The target was biogenesis of lysosome-related organelles complex 1 subunit 7, from Mesorhabditis.

Target sequence: MSQEKSSPIPSPDEVGGGSEMAAGIMAVIQPSVQLLDSQIVSTKRAQAVLAEKIQDMADLLHNLGEEPEYDLDVYTRKIDDSKRRITNAGSTLEKIHDRLSKLQREIARQVHKEKTEMTAPAPAPPKR

Starting minibinder: SSAAEARALKAVIHILERILRRNGGRLSKSQKEMIESVIRSLKRRRAEILREAAEEVLRALLESKGADEDTRSDLLDIVVVLTKAARRLRRAA

Folding the sequences together gives this model.
């Protein structure tokens, strides 16, 4: 039983209207997606700098702990915990960045597809 | 690296302090004063390295925005310890 009929009254199955609305929504979303990508990259960079400085501090703390007046075992654990937390956060950000990169490519593909369809040559008349 | 410099400074300070302990009675007042002056300069440099490392971590922590509260608290405790150690070295210089 086929039910695919065009209707002059809008229905929930309108494909043409949905396609133009989807393209409009994607164009509105793209600046926000680009901003989010920039913020993730900036956060990853800041975390990498923090991890580097934590390692420098850990090396100096080890040197200081060789002196007898310093018992620094508790601070060694704090460094290890901090490095682990930063590593875990970085792994999560990498996953988010990968998903965002895929979304950006899909937006670009959809925009290009719509531009190509608007400028495509008229199709050859069908032979019967 | 800053850690390698700090290790070298510590080693030289210990050598010079050992010279003062083992040979103090054989050194002239001028020789003692020269060695002590060098020790003070090396201690000030070591203190500067500790202070600078603590400041760099603090700056990076403030810029990270994403560090959780436990990480902030743990790192600030260590920044305080290094800052206190740097002040102690400077006062001993």
């Amino acid at each position: 039983m086929s039910q695919e009929k065009s209707s002059p009254i809008p229905s929930p199955d309108e494909v043409g209207g949905g396609s133009e609305m989807a393209a409009g929504i994607m164009a509105v979303i793209q600046p926000s997606v680009q901003l989010l990508d920039s913020q993730i990259v900036s956060t990853k960079r800041a975390q990498a700098v923090l991890a580097e400085k934590i390692q420098d501090m850990a090396d100096l703390l080890h040197n200081l702990g060789e002196e007898p007046e310093y018992d620094l075992d508790v601070y060694t654990r704090k460094i290890d915990d901090s490095k682990r937390r930063i590593t875990n956060a970085g792994s999560t950000l990498e996953k988010i960045h990968d998903r965002l990169s895929k979304l950006q490519r899909e937006i670009a593909r959809q925009v290009h597809k719509e531009k190509t369809e608007m400028t495509a040559p008229a199709p050859a008349p069908p032979k019967r | 690296s800053s850690a390698a410099e700090a290790r070298a400074l510590k080693a030289v300070i210990h050598i010079l302090e050992r010279i003062l302990r083992r040979n103090g009675g054989r050194l002239s007042k001028s020789q003692k004063e020269m060695i002590e002056s060098v020790i003070r300069s090396l201690k000030r440099r070591r203190a500067e390295i500790l202070r600078e490392a603590a400041e760099e971590v603090l700056r990076a922590l403030l810029e990270s925005k994403g560090a959780d509260e436990d990480t902030r608290s743990d790192l600030l405790d260590i920044v305080v310890v290094l800052t206190k150690a740097a002040r102690r070295l400077r006062r001993a210089a």

All structures and changes in binding described here are computational predictions, not experimental observations.

The first candidate carried S2A, in the binder's first helix, where Ser2 only grazed the target's Leu60. The mutation was predicted to be deleterious, and the complex could no longer be modelled reliably. Serine often stabilizes the start of a helix, which may have mattered, but so faint a contact did not explain the result.

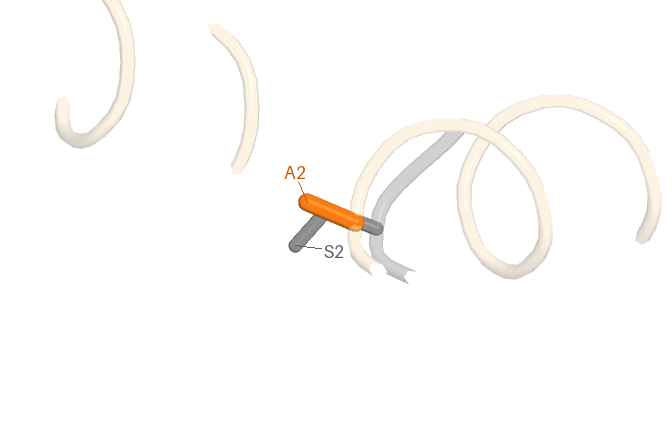
S2A, with no target residue near enough to draw; close-ups show the old side chain in gray, the new one in orange and target residues in blue. Dashes in these pictures mark polar contacts in a single prediction; the text follows the consensus of the predictions, so the two can differ.

A85M lengthened a side chain in the third helix, where Ala85 rested against the target's Leu64 and Tyr70. This too was predicted to be deleterious. The binder's placement became uncertain, so crowding by the longer methionine could only be a guess.

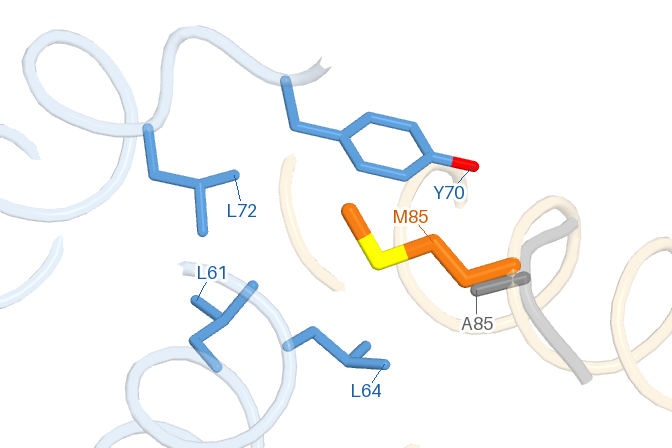
A85M with the target's Leu61, Leu64, Tyr70 and Leu72.

Earlier in that helix, I78V removed a methyl group from Ile78, which sat among the target's Met57, Leu61, Tyr75, Lys78 and Ile79. The change was predicted to be strongly beneficial, and this candidate became the running best. Val78 kept the hydrophobic neighbors and gave up only Lys78. Probably the smaller branched side chain let the helix settle more comfortably while still covering the nonpolar patch.

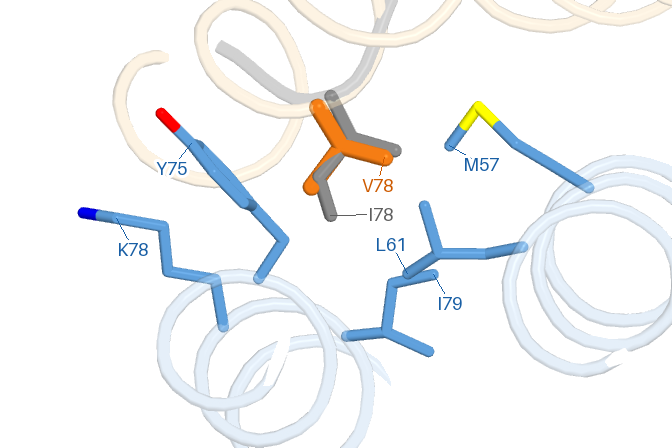
I78V with the target's Met57, Leu61, Tyr75, Lys78 and Ile79.

With Val78 in place, A3E put an acid in the first helix, where Ala3 touched the target's Asp59. It was predicted to be neutral, leaving the running best unchanged. Glu3 still touched Asp59, and its flexible side chain may have kept the two negative charges apart.

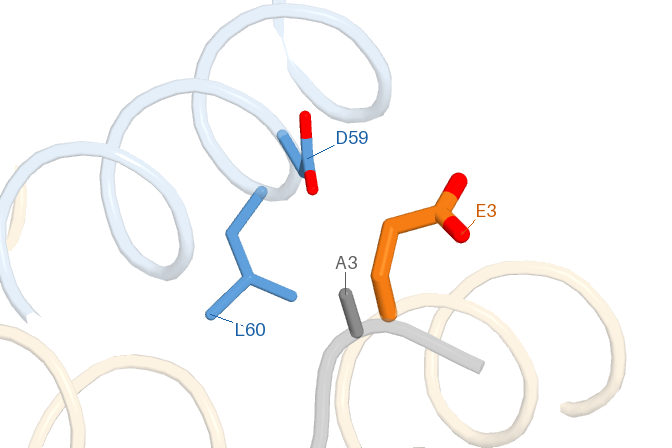
A3E with the target's Asp59 and Leu60.

Next came R88I, late in the third helix, where Arg88 lay against the target's Glu69. The prediction was that it would be severely damaging. Ile88 merely brushed Tyr70, and the binder's Ala85 lost its own contact with that tyrosine. A long, positive side chain seemed to suit this acidic target loop much better than a short, nonpolar one.

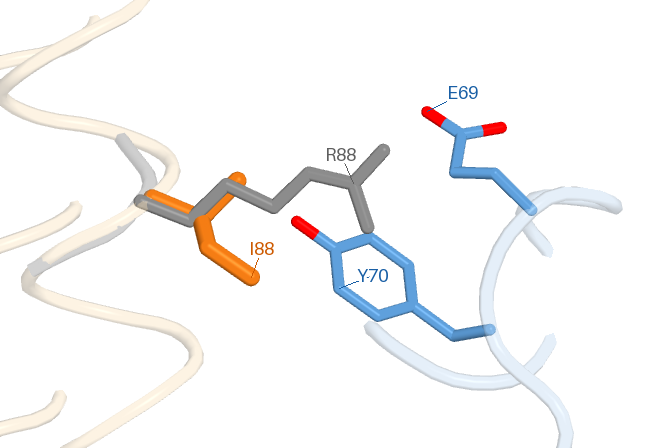
R88I with the target's Glu69 and Tyr70.

In the second helix, A60L enlarged Ala60, which met the target's Leu50. The leucine was predicted to be tolerated, with no clear gain, and was not kept. It reached Val49 and Lys53 as well as Leu50, while the binder's Asp70 picked up the target's Arg85 and its Leu75 picked up Leu50. There was apparently room here, but more contact did not mean a better design.

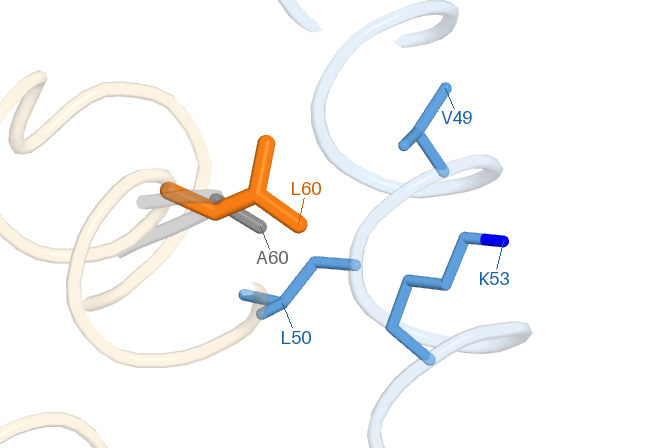
A60L with the target's Val49, Leu50 and Lys53.

A67L made the same substitution in the loop between the second and third helices, where Ala67 only just reached the target's Leu50. It was predicted to be advantageous and joined Val78 in the running best. Leu67 now rested properly against Leu50, probably burying hydrophobic surface that alanine had been too short to cover.

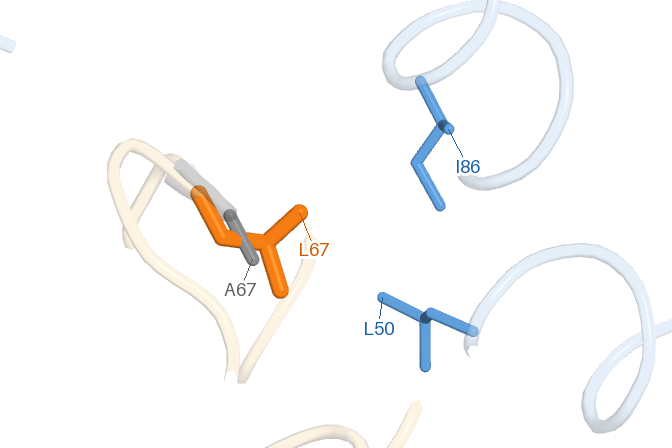
A67L with the target's Leu50 and Ile86.

The following candidate carried R46I, in the second helix. Arg46 hydrogen-bonded to the target's Asn63 and formed a salt bridge with Glu67. Its replacement was predicted to be highly deleterious. Ile46 found no lasting partner, and the binder's Lys10 also lost touch with Glu67. The binder's Ala3 gained contact with Leu60 and a backbone hydrogen bond to Asn63, but these apparently could not replace the arginine's polar interactions.

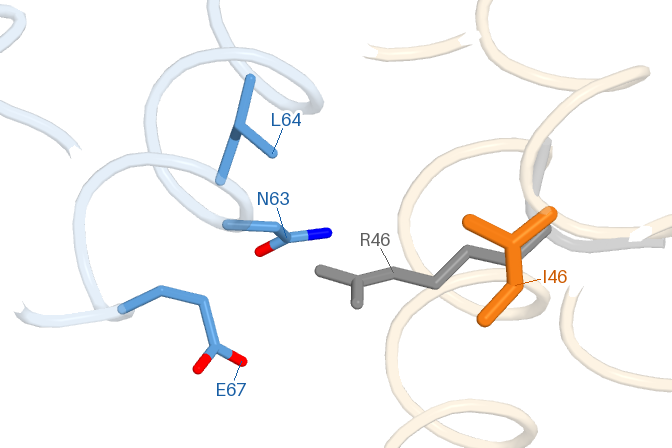
R46I with the target's Asn63, Leu64 and Glu67.

D70R reversed the charge of Asp70, a third-helix residue in marginal contact with the target's Arg85. The predicted effect was neutral, and the running best stood. Arg70 placed a positive charge near Arg85, while the binder's Asp74 was no longer close to the target's similarly charged Asp81. These changes may have offset each other, or position 70 may have been too peripheral to matter.

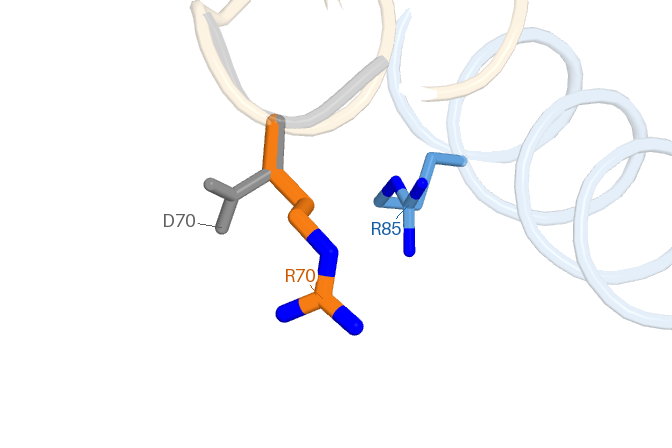
D70R with the target's Arg85.

A85M was then tried on the design containing Val78 and Leu67, with Ala85 still against the target's Leu64 and Tyr70. Here it was predicted to be severely damaging. Met85 kept both neighbors and added Leu72. The binder's Leu50 also gained the target's Leu64, its Leu75 gained the target's Leu50, and Arg88 formed a salt bridge with Glu69. These gains did not explain the loss, though both methionine candidates were consistent with a site that preferred a small residue.

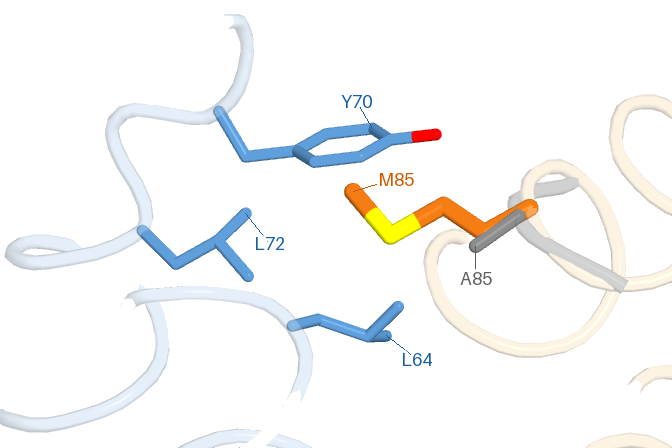
A85M with the target's Leu64, Tyr70 and Leu72.

K10S shortened Lys10 in the first helix. The lysine hydrogen-bonded to the backbone of the target's Asn63, formed a salt bridge with Glu66 and leaned on Glu67. Serine was predicted to be deleterious. It held none of these partners, and the binder's Arg46 lost its bonds to Asn63 and Glu67, although Ala3 and Arg7 gained contacts with Asn63. Since replacing either Lys10 or Arg46 disturbed the other, they probably gripped this acidic stretch together.

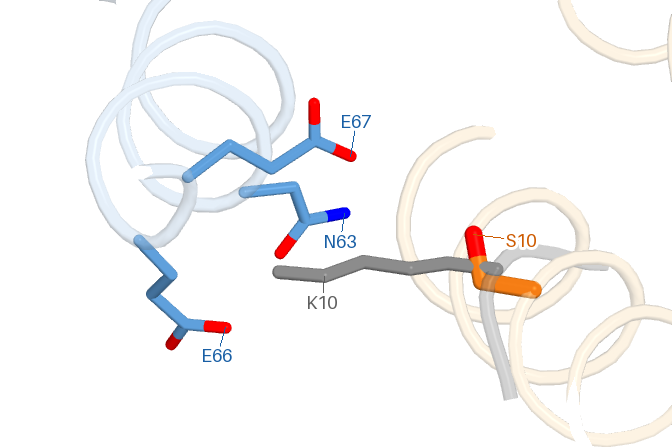
K10S with the target's Asn63, Glu66 and Glu67.

Back in the loop, G66V added a side chain at Gly66, which had no consistent contact with the target. This was predicted to be tolerated, without improving on the running best. Val66 skimmed the target's Thr43 and Gln47, and the binder's Arg7 met Asn63. The valine presumably buried too little surface to help.

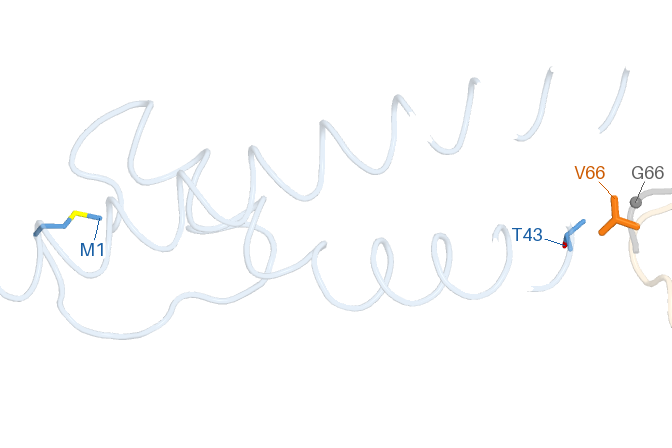
G66V with the target's Met1 and Thr43.

L75F introduced an aromatic ring in the third helix, where Leu75 nestled against the target's Ile54 and Ser82. The candidate was predicted to be strongly deleterious, and no trustworthy binding arrangement emerged. A rigid ring may have been too bulky for the space that leucine occupied, though there were no reliable contacts to confirm this.

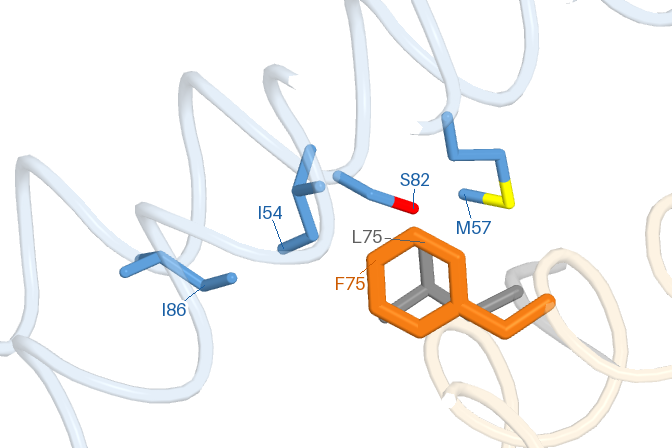
L75F with the target's Ile54, Met57, Ser82 and Ile86.

K65R exchanged one basic residue for another in the loop, where Lys65 lightly touched the target's Thr43. It was predicted to be neutral and was not carried forward. Arg65 made an equally faint contact with Ser42, and the binder's Arg7 again met Asn63. Position 65 seemed to lie at the rim of the interface, where either side chain would do.

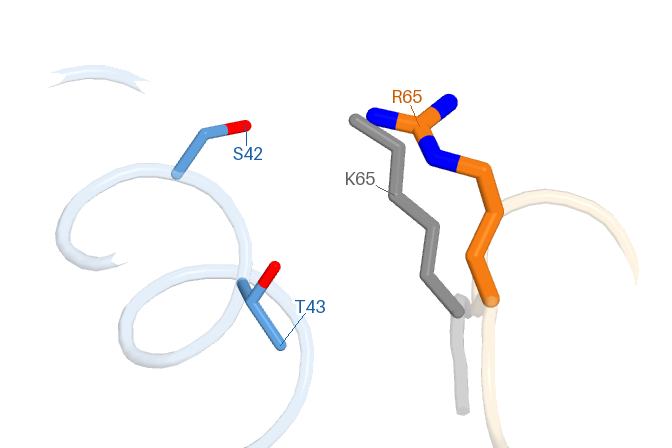
K65R with the target's Ser42 and Thr43.

D77E added a methylene to Asp77, which lay against the target's Lys78 from the third helix and formed a salt bridge with it. The longer acid was predicted to be damaging. Yet Glu77 kept both interactions, the binder's Val57 gained the target's Ile54, and its Asp74 was no longer near Asp81. The contacts offered no clear explanation, although a more flexible side chain can cost more to hold in place.

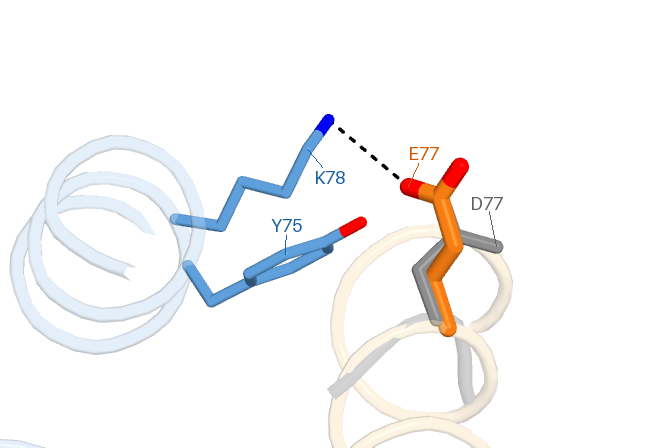
D77E with the target's Tyr75 and Lys78.

E56D shortened an acid in the second helix. The binder's Glu56 rested on the target's Lys53 in a salt bridge, but also came close to the target's negatively charged Asp56. The swap was predicted to be neutral, so the running best stayed. The aspartate preserved the Lys53 interactions and avoided the like charge, suggesting that this repulsion had cost little.

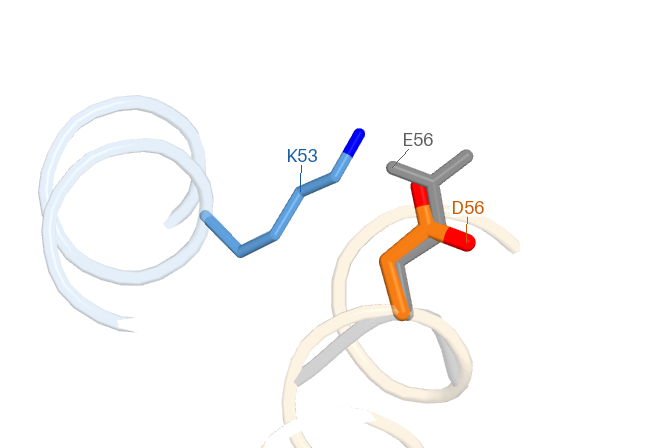
E56D with the target's Lys53.

The best design overall combined I78V and A67L. It was predicted to bind far better than the starting minibinder, with a confidently modelled interface.

Final sequence: SSAAEARALKAVIHILERILRRNGGRLSKSQKEMIESVIRSLKRRRAEILREAAEEVLRALLESKGLDEDTRSDLLDVVVVLTKAARRLRRAA

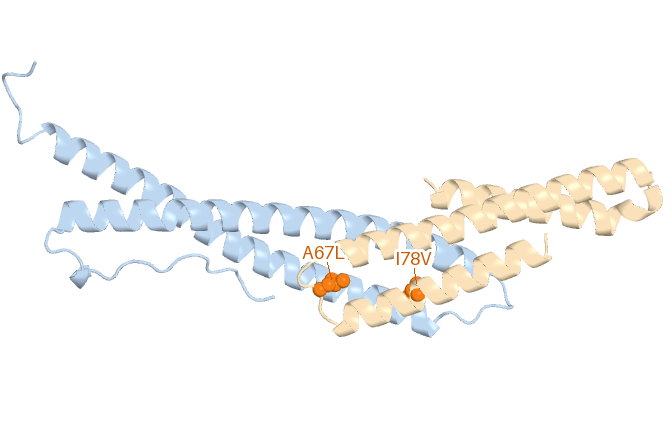
The final complex, with the target in pale blue, the binder in pale orange and the side chains that differ from the start as orange spheres.

For this target, the predictions favored a hydrophobic center with carefully sized side chains. That meant valine rather than isoleucine at binder position 78, against the target's Met57, Tyr75 and Ile79, and leucine at 67, covering the target's Leu50. They also favored keeping leucine at 75, against Ile54 and Ser82, and alanine at 85, against Leu64 and Tyr70. The binder's Ile49, Leu50, Val57, Leu61, Val81 and Leu82 extended this nonpolar surface but were never varied.

Around that center, the predictions favored complementary charges. The binder's Lys10 and Arg46 engaged the target's Asn63, Glu66 and Glu67, and arginine was preferred to isoleucine at 88, near Glu69, although it made no steady contact in the final model. Aspartate at 77 suited the target's Lys78, the untested Asp74 paired with Lys78 and Arg85, and either acid at 56 served Lys53. Binder positions 3, 60, 65, 66 and 70 accepted the substitutions tried without predicted gain. The changes to avoid, by these predictions, were extra bulk at 75 or 85, a longer acid at 77, alanine in place of Ser2, and loss of the basic side chains at 10, 46 or 88.